# Varying an antibody Fv against a bacterial helix-turn-helix protein

The target was a bacterial protein containing an HTH cro/C1-type domain, a helix-turn-helix fold commonly associated with DNA binding. The binding site centered on a short loop and the helices around it, a surface that mixed charged and hydrophobic side chains.

Target sequence: MALLITPAKAQEKLAKNLRLKRLDIDLTQKGLSERSGVPLPTLRKFEQKGTISLESFLKLLRVLGGLEDILQTLEPSQTEFSSIDDVLDAGKTPPRKRGRRQ

Starting antibody Fv: VH: EVQLVESGAEVKKPGSSVKVSCKASGGTFGGPSYSWVRQAPGQGLEWMGRIIPIEDFTRYAQKFQGRVTITADESTSTAYMELSSLRSEDTAVYYCARWDDDDDDVDGFYWGQGTTVTVSS VL: QSALTQPASVSGSLGQSVTISCTGTSSEVKNLPSLSWYQQHPGKAPNLMIYDSTRASGVSNRFSGSKSGNTASLTISGLQAEDEADYYCSSIASNTERVFGGGTKLTVL

This is the structural model for those sequences.
């Protein structure tokens, strides 16, 4: 079983969350458009429908925060283990759950 | 035209609760942000929290966390602020304020006239 | 919580100019466009005068807002008797709470 969010639902959630981030700092749509360089119609469409180009989305994150976080989150694992204890702790990770072949 | 009409003045005893209403007319109720700001006699303005009704999203000032509850009722276009465990220091005028974030002009900010709450022992 | 710092009072003569300062952190003043100025006459609700550096609808062009570093300034030129009021700056603190300065009482001499 996997509780996978669809791309369409992810778009809706991203749009809602970025709108909440904008409102949390009392920033108008026009204000965000001007500071991000994303055209106002594009921003309104994104907040209403969740549709936006990758470039425009990243421009919004640069103003609202989270750009560096998303880059770090998507970085391939670079974990280096310094001891057997580190390996044992890492053994709780998802890779062990893939023990079965179809 | 947006107007905010607050409920009438209240006199309360310490330890009780008060619930102030803010009825909005004009425009869409659920999209705007509704904030509560209070002002004790002779003092400055103090932000208590905010609700965005369509998102069901609230944020409370840490000072009031655990004592304040802000809600909204779409069917009556009314925002509410409830403050519990009242003390004499809670004597103040309580304002609701609305902000329309999608207005291209800077004229989407509205204030109620305030509700006087007096807490006396 | 951070506090926006305003002088307690300022005064100016009719026809002159005054400036009210508001000092905070970079996140409250320099980095976000959410810093606002409110005017409040006795017994009345506050009224928005400036959002960032834009005057609210209906506000006289005698009122202007500016920022330099971590200090925002409200300048009122051509002082009139009706300008006598309390003025508050307000912004969003780093914990995403809205904060107000302590207020400045403007006296018109």
């Amino acid at each position: 079983m996997a509780l996978l969010i669809t791309p369409a639902k992810a778009q809706e959630k991203l749009a809602k969350n970025l709108r909440l981030k904008r409102l949390d700092i009392d920033l108008t749509q026009k204000g965000l458009s001007e500071r991000s360089g994303v055209p106002l119609p594009t921003l309104r469409k994104f907040e209403q429908k969740g549709t936006i180009s990758l470039e425009s989305f990243l421009k919004l994150l640069r103003v609202l925060g989270g750009l560096e976080d998303i880059l770090q989150t998507l970085e391939p694992s670079q974990t280096e283990f310094s001891s057997i204890d580190d390996v044992l702790d890492a053994g709780k990770t998802p890779p062990r759950k893939r023990g079965r072949r179809q | 035209e947006v107007q905010l009409v607050e409920s009438g003045a209240e006199v309360k005893k310490p330890g009780s609760s008060v619930k102030v209403s803010c009825k909005a007319s004009g425009g869409t109720f659920g999209g705007p942000s509704y904030s509560w700001v209070r002002q004790a006699p002779g003092q400055g303005l103090e932000w208590m929290g905010r609700i965005i009704p369509i998102e069901d999203f609230t944020r409370y000032a840490q000072k009031f966390q655990g004592r304040v509850t802000i809600t909204a009722d779409e069917s009556t276009s009314t925002a509410y602020m409830e403050l519990s465990s009242l003390r004499s220091e809670d004597t103040a005028v309580y304002y609701c304020a609305r902000w329309d974030d999608d207005d291209d002009d800077v004229d989407g900010f509205y204030w109620g006239q305030g509700t006087t709450v007096t807490v006396s022992s | 919580q951070s506090a926006l710092t305003q002088p307690a009072s300022v005064s100016g003569s009719l026809g002159q100019s005054v400036t009210i300062s508001c000092t905070g952190t970079s996140s409250e003043v320099k980095n976000l466009p959410s810093l606002s100025w409110y005017q409040q006459h006795p017994g009345k609700a506050p009224n928005l005068m400036i959002y960032d550096s834009t005057r609210a609808s209906g506000v006289s062009n005698r009122f202007s807002g500016s920022k330099s570093g971590n200090t925002a300034s409200l300048t009122i030129s051509g002082l009139q008797a009706e300008d006598e009021a309390d003025y508050y700056c307000s912004s969003i603190a780093s914990n995403t709470e809205r904060v107000f300065g302590g207020g400045t009482k403007l006296t018109v001499l």

Binder residues carry H: for the heavy chain or L: for the light chain, and residues without a prefix belong to the target. Numbering is sequential along each chain, with no antibody scheme applied. Every structure and every effect on binding was computed, and none was measured. Each step was made on, and compared with, the best design so far, called the parent.

In the starting model, the target's loop of Asp26, Leu27 and Thr28 lay between the two antibody chains. Binder arginines paired with Asp24 and Asp26, while acidic heavy-chain residues faced Arg19, Arg22 and Arg44.

Step 1. Following L:p.Tyr51Arg, the complex showed essentially unchanged predicted binding. This framework tyrosine had hydrogen-bonded to the backbone of Asp26 and rested against Thr28. Arginine kept the hydrogen bond and gave up the packing, which suggested that the ring's contact with Thr28 was dispensable. The starting design remained the parent.

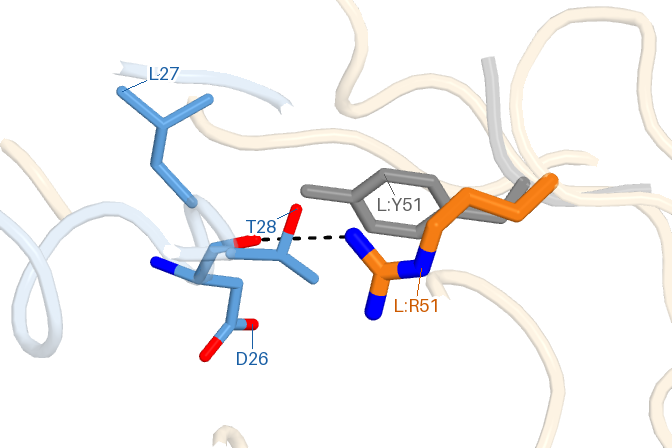
L:p.Tyr51Arg is shown with the old side chain in gray, the new one in orange, and target residues Asp26, Leu27 and Thr28 in blue. Dashes in these pictures mark polar contacts in a single prediction; the text goes by what most predictions agree on, which may be fewer bonds.

Step 2. Carrying H:p.Ile52Phe, the modelled complex appeared about as stable as the parent. Isoleucine and phenylalanine both leaned on Leu23 from this CDR-H2 position. Either hydrophobic side chain suited a leucine neighbor, but the larger one found no additional partner, and isoleucine stayed.

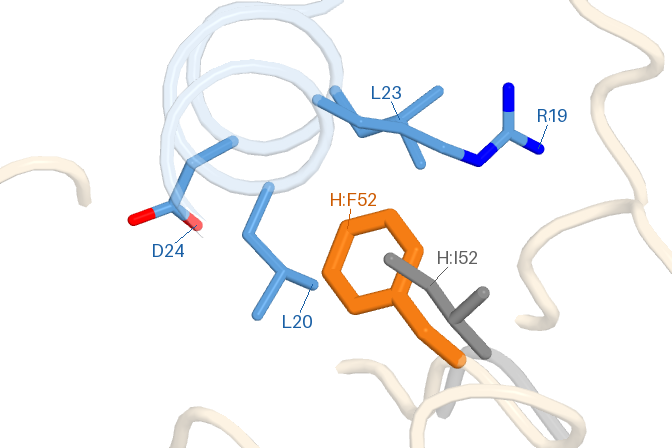
H:p.Ile52Phe is shown beside target residues Arg19, Leu20, Leu23 and Asp24.

Step 3. I'd call L:p.Arg98Trp a predicted loser for binding the target. The CDR-L3 arginine had lain against Asp26 and formed a salt bridge with it. With tryptophan, the complex could not be modelled reliably, so there were no new contacts to interpret. Replacing a charge partner of Asp26 with a bulky neutral ring was the likely problem, and the change was dropped.

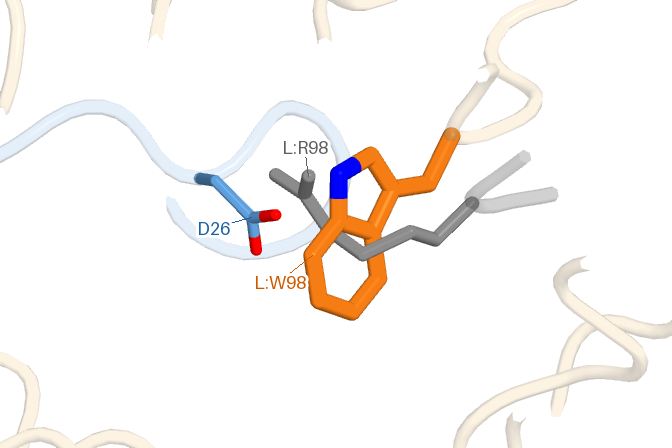
L:p.Arg98Trp is shown with the target's Asp26.

Step 4. Taken on its own, H:p.Phe57Tyr appeared binding-neutral in the prediction. Both rings covered Leu20 and Asp24 from CDR-H2. The tyrosine hydroxyl added a hydrogen bond to Asp24, while H:Arg59 stopped packing against that residue. The gain and loss may have offset each other, and the parent kept phenylalanine.

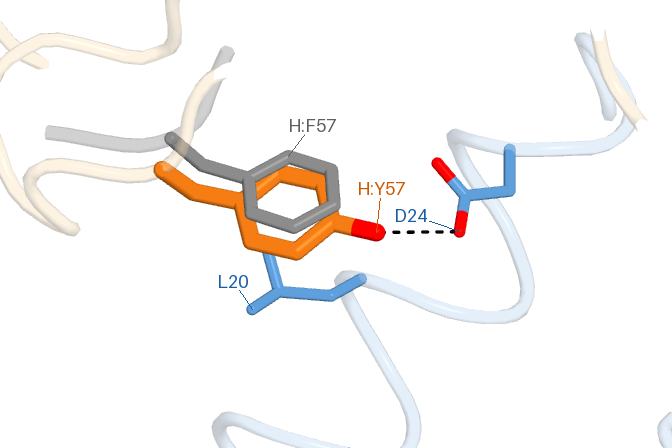
H:p.Phe57Tyr is drawn with target residues Leu20 and Asp24.

Step 5. When it came to L:p.Asn31Asp, predicted binding stayed about where it was. The CDR-L1 asparagine had used its backbone to hydrogen-bond to Arg35, whereas aspartate only grazed that residue. Placing a negative charge near an arginine did not produce a salt bridge here, and the change was not kept.

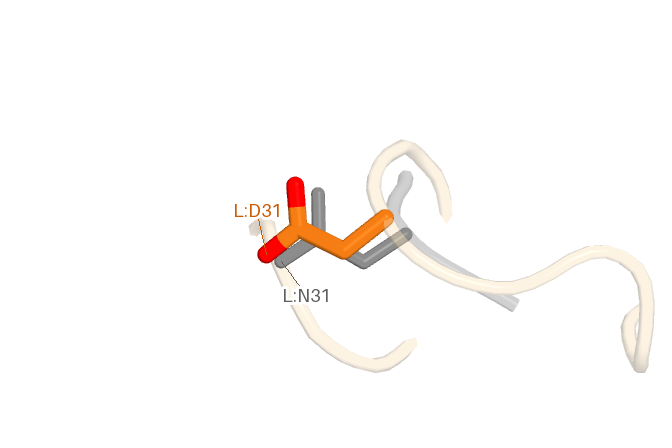
L:p.Asn31Asp is shown with no target residue close enough to be drawn.

Step 6. Following H:p.Trp99Thr, computed binding was much the same. This CDR-H3 tryptophan had spread across Leu23, Asp26, Leu27 and Thr28. Threonine scarcely reached Asp26, and L:Tyr51 also lost its packing against Thr28. The contacts did not explain why removing so much surface cost so little. The parent stood.

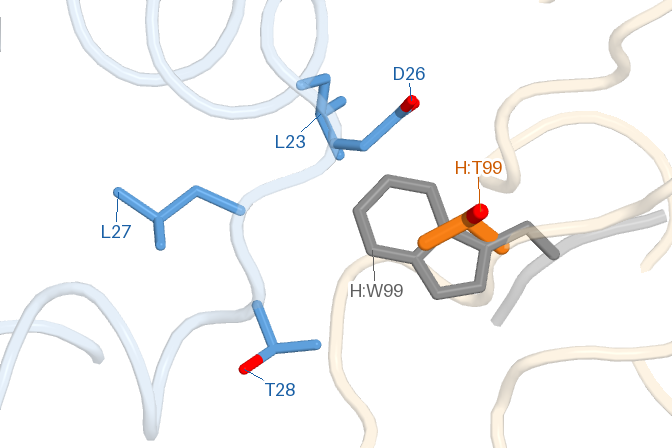
H:p.Trp99Thr is shown among target residues Leu23, Asp26, Leu27 and Thr28.

Step 7. With L:p.Ile92His, the predicted complex looked about as stable as the parent. Isoleucine in CDR-L3 had sat against Ile25 and Asp26. Histidine still met Ile25 and made hydrogen bonds to Asp26 and the backbone of Asp24, but H:Phe57 and H:Arg59 both lost their packing with Asp24. This seemed an even trade of packing for polar contacts, and it was not carried forward.

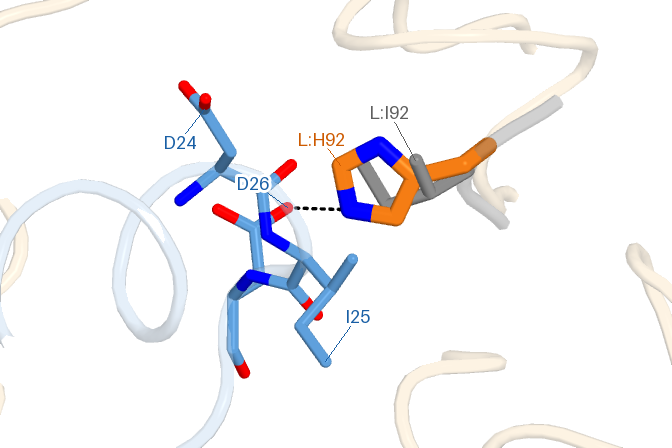
L:p.Ile92His is drawn beside target residues Asp24, Ile25 and Asp26.

Step 8. I'd call H:p.Asp101Leu a predicted winner for binding the target. The CDR-H3 aspartate had formed salt bridges with Arg19 and Arg22 and touched Leu23, but it also lay near the like-charged Glu47. Leucine preserved a backbone-to-backbone hydrogen bond with Gln29, bonded to Arg22 through its own backbone, and nestled against Leu23, Asp26 and Thr28. Next door, H:Asp102 inherited both salt bridges and the proximity to Glu47, while H:Trp99 lost its packing with Leu23, Leu27 and Thr28. The benefit plausibly came from seating position 101 against the target's loop while a neighbor maintained the charge pairing. This variant became the parent.

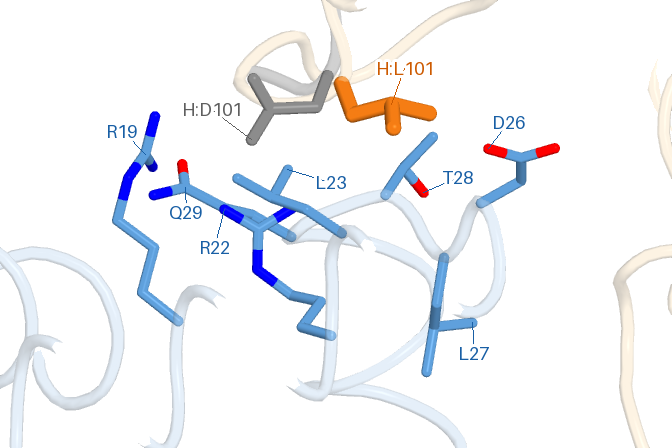
H:p.Asp101Leu is shown with target residues including Arg19, Arg22, Leu23, Asp26, Thr28 and Gln29.

Step 9. By itself, L:p.Ile92Tyr appeared to disfavor binding in the model. Tyrosine retained isoleucine's contacts with Ile25 and Asp26, reached Asp24 as well, and hydrogen-bonded to Asp26. Those added contacts did not account for the decline. Since histidine had been tolerated on the earlier parent, the larger ring may have been a poor fit. Isoleucine was retained.

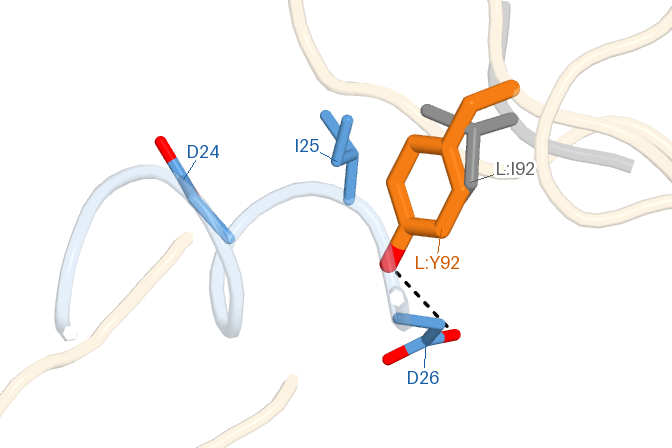
L:p.Ile92Tyr is shown with target residues Asp24, Ile25 and Asp26.

Step 10. As for H:p.Gly31Tyr + H:p.Leu101Val, predicted binding got worse. In CDR-H1, glycine had only brushed Arg19, and tyrosine made a backbone hydrogen bond to it. Valine kept the contacts with Arg22 and Leu23 but lost those with Asp26, Thr28 and Gln29. Elsewhere, H:Glu55 gained packing against Lys16 and lost its salt bridge to Arg19, and H:Phe57 came away from Asp24. Valine's shorter reach was a reasonable suspect, although neither change was tested alone. Both were discarded.

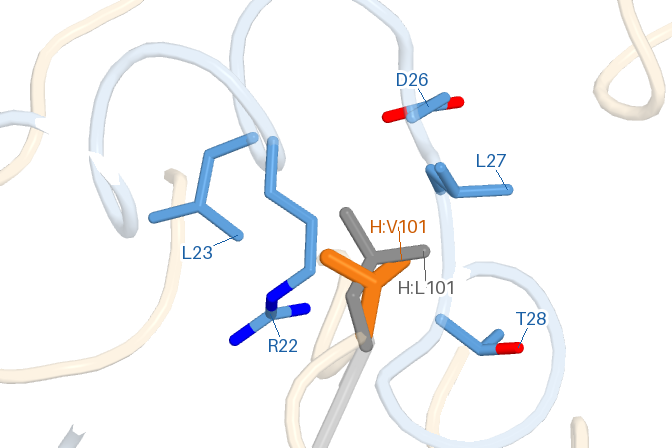
H:p.Leu101Val is drawn with target residues Arg22, Leu23, Asp26, Leu27 and Thr28.

Step 11. Following H:p.Asp104Gly, the complex showed roughly unchanged predicted binding. The CDR-H3 aspartate's salt bridge to Arg44 disappeared, leaving glycine in faint contact with Thr28 and Lys30, and H:Arg59 no longer packed against Asp24. The bridge apparently contributed little, as can happen when water competes for both charges. The parent was unaltered.

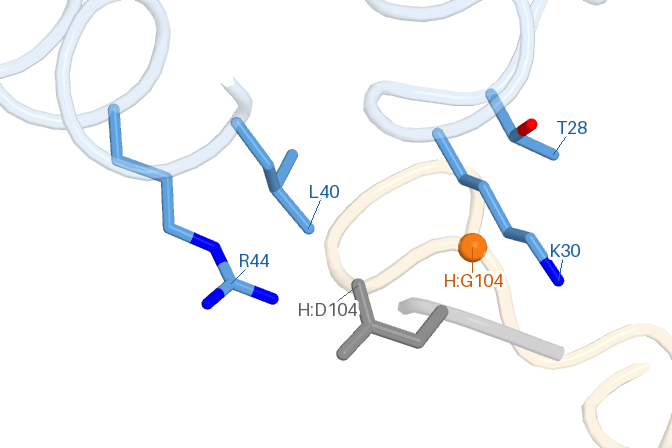
H:p.Asp104Gly is shown near target residues Thr28, Lys30, Leu40 and Arg44.

Step 12. Carrying H:p.Ser33Thr + L:p.Thr96Asn, the modelled complex appeared more stable than the parent. The CDR-H1 serine had made no consistent contact, whereas threonine, with its extra methyl group, reached Leu23. In CDR-L3, a threonine that had skimmed Asp24 and Ile25 became an asparagine that packed against both and hydrogen-bonded to Asp24. H:Arg50 also gained packing with Asp24, a hydrogen bond to its backbone, and a salt bridge to Asp26. Either the hydrophobic contact or the fuller polar network could have helped, so the credit went to the pair. Both changes entered the parent.

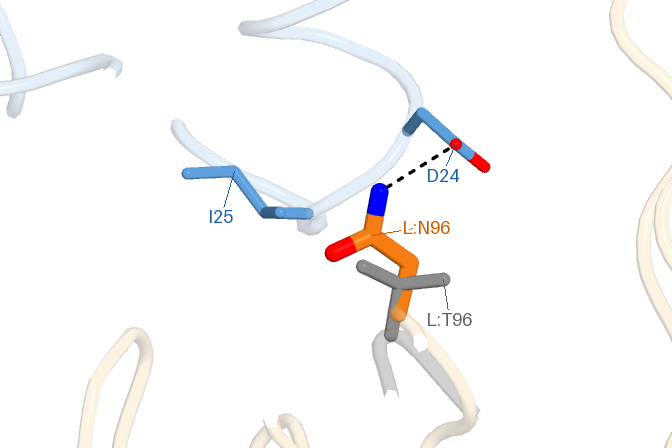
L:p.Thr96Asn is shown beside target residues Asp24 and Ile25.

Step 13. I'd count H:p.Glu55Phe a winner for predicted binding. Glutamate in CDR-H2 had rested against Lys16 and Leu20 and formed a salt bridge with Arg19. Phenylalanine gave up the bridge and lay across Lys16, Arg19, Leu20 and Leu23. Lysine and arginine have long hydrocarbon stems, and together with the two leucines these probably offered a good surface for an aromatic ring. The change was carried forward.

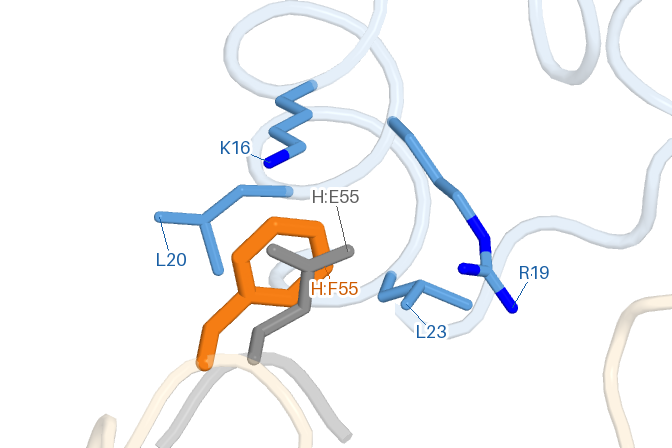
H:p.Glu55Phe is drawn with target residues Lys16, Arg19, Leu20 and Leu23.

Step 14. Taken together, H:p.Arg59Ile + L:p.Thr54Arg appeared to disfavor binding in the prediction. The CDR-H2 arginine had packed against Asp24 and paired with its charge, while isoleucine hardly reached it. In CDR-L2, threonine had lacked a regular partner, and the new arginine hydrogen-bonded to Thr28, leaned on Lys30 and formed a salt bridge with Glu34. H:Asp102 also added a backbone hydrogen bond to Arg44. Losing a charge partner of Asp24 may have outweighed these gains, though the two changes were not separated. Neither was kept.

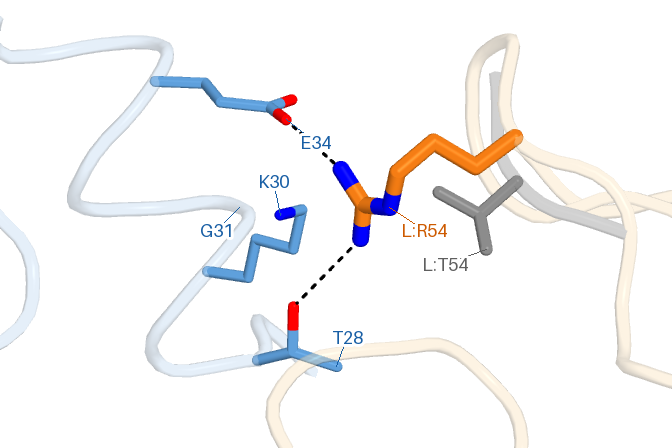
L:p.Thr54Arg is shown with target residues Thr28, Lys30, Gly31 and Glu34.

Step 15. When it came to H:p.Leu101Tyr, computed binding stayed about level. Like the parent's leucine, tyrosine covered Asp26, Leu27 and Thr28 and made backbone hydrogen bonds with Arg22 and Gln29, but it lost Leu23. L:Tyr51 gained a hydrogen bond to the Thr28 backbone, while H:Thr33, H:Ile52 and H:Trp99 lost their packing with Leu23, Asp24 and Asp26, respectively. Reaching the loop may have been what leucine and tyrosine shared and what aspartate and valine lacked. Leucine stayed.

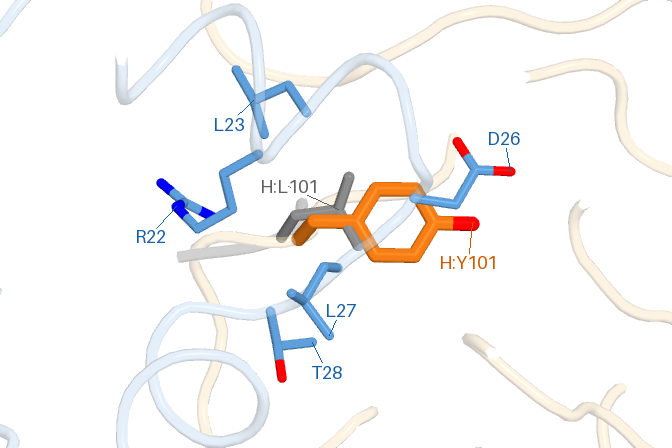
H:p.Leu101Tyr is shown among target residues Arg22, Leu23, Asp26, Leu27 and Thr28.

Step 16. Following L:p.Pro33Val, predicted binding was effectively unchanged. In this parent, the CDR-L1 proline made only glancing contact with Arg35, and valine made equally light contact with Ile25. L:Tyr51 again picked up a hydrogen bond to the Thr28 backbone, without evident benefit. The position seemed peripheral, and proline remained.

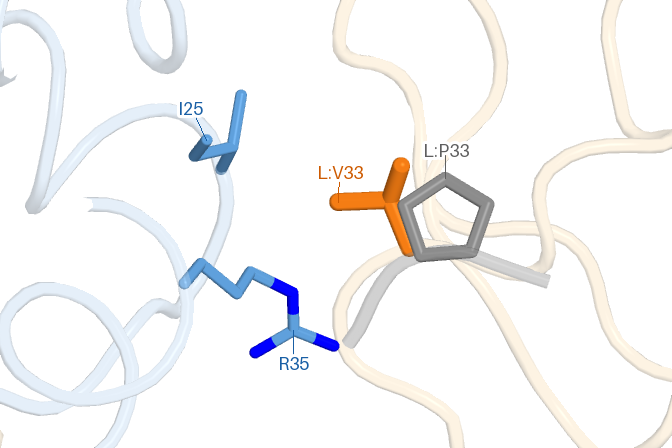
L:p.Pro33Val is drawn with target residues Ile25 and Arg35.

Step 17. Carrying H:p.Trp99Ser, the modelled complex appeared about as stable as the parent. By now tryptophan packed only against Asp26, and serine had no lasting contact with the target. As with threonine in step 6, the large ring seemed unnecessary, but removing it brought no advantage and the parent stood.

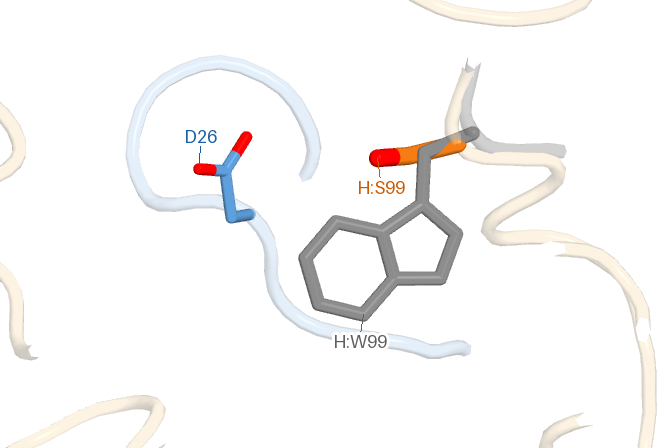
H:p.Trp99Ser is shown with the target's Asp26.

Step 18. I'd call H:p.Gly31Ser + L:p.Thr54Arg neutral for predicted binding. Serine, like glycine, merely brushed Arg19. Where threonine had made no stable contact, arginine packed against Lys30, bringing two positive charges close together and perhaps cancelling any gain. The result pointed toward H:p.Arg59Ile as the liability in step 14, although L:Arg54 made different contacts in the two models. The pair was not adopted.

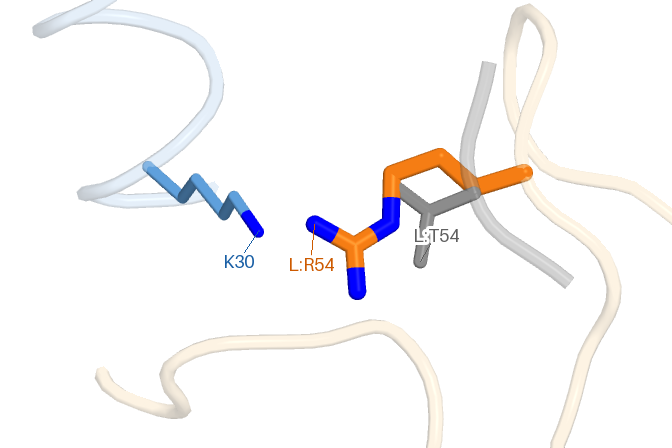
L:p.Thr54Arg is shown beside the target's Lys30.

The best design overall was the one from step 13, carrying H:p.Ser33Thr + H:p.Glu55Phe + H:p.Asp101Leu + L:p.Thr96Asn. It was predicted to bind far better than the start, and its interface was modelled with confidence.

Final design: VH: EVQLVESGAEVKKPGSSVKVSCKASGGTFGGPTYSWVRQAPGQGLEWMGRIIPIFDFTRYAQKFQGRVTITADESTSTAYMELSSLRSEDTAVYYCARWDLDDDDVDGFYWGQGTTVTVSS VL: QSALTQPASVSGSLGQSVTISCTGTSSEVKNLPSLSWYQQHPGKAPNLMIYDSTRASGVSNRFSGSKSGNTASLTISGLQAEDEADYYCSSIASNNERVFGGGTKLTVL

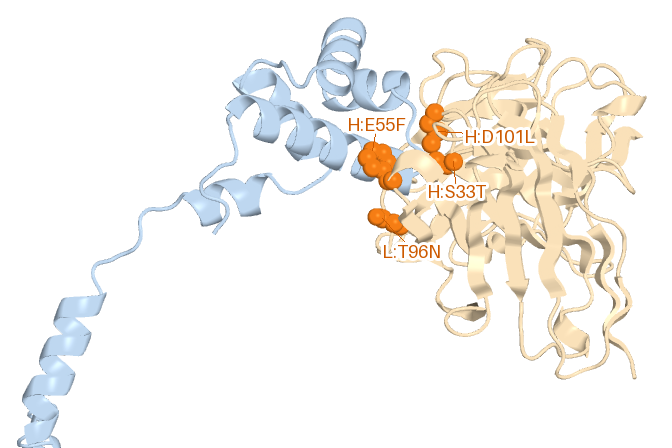
The whole final complex is shown with the target in pale blue, the binder in pale orange, and the side chains that differ from the start as orange spheres.

Against this target, the predictions favored positive charges and hydrogen-bond donors around Asp24 and Asp26. H:Arg50, H:Arg59 and L:Arg98 supplied the salt bridges, L:Asn96 hydrogen-bonded to Asp24, and L:Ser34 and L:Tyr51 held the nearby backbone. Along the helix bearing Leu20 and Leu23, they favored hydrophobic cover, especially an aromatic ring at H:55, alongside H:Thr33, H:Ile52 and H:Phe57. At H:101 they favored an uncharged side chain long enough to reach the target's loop, such as leucine or tyrosine, with H:Asp102 pairing with Arg19 and Arg22.

The predictions argued against tryptophan at L:98 and tyrosine at L:92. Less certainly, because these came with other changes, they also argued against removing H:Arg59 or shortening H:Leu101 to valine. H:Trp99 and H:Asp104 tolerated much smaller replacements, and an extra hydrogen bond was no guarantee of better predicted binding.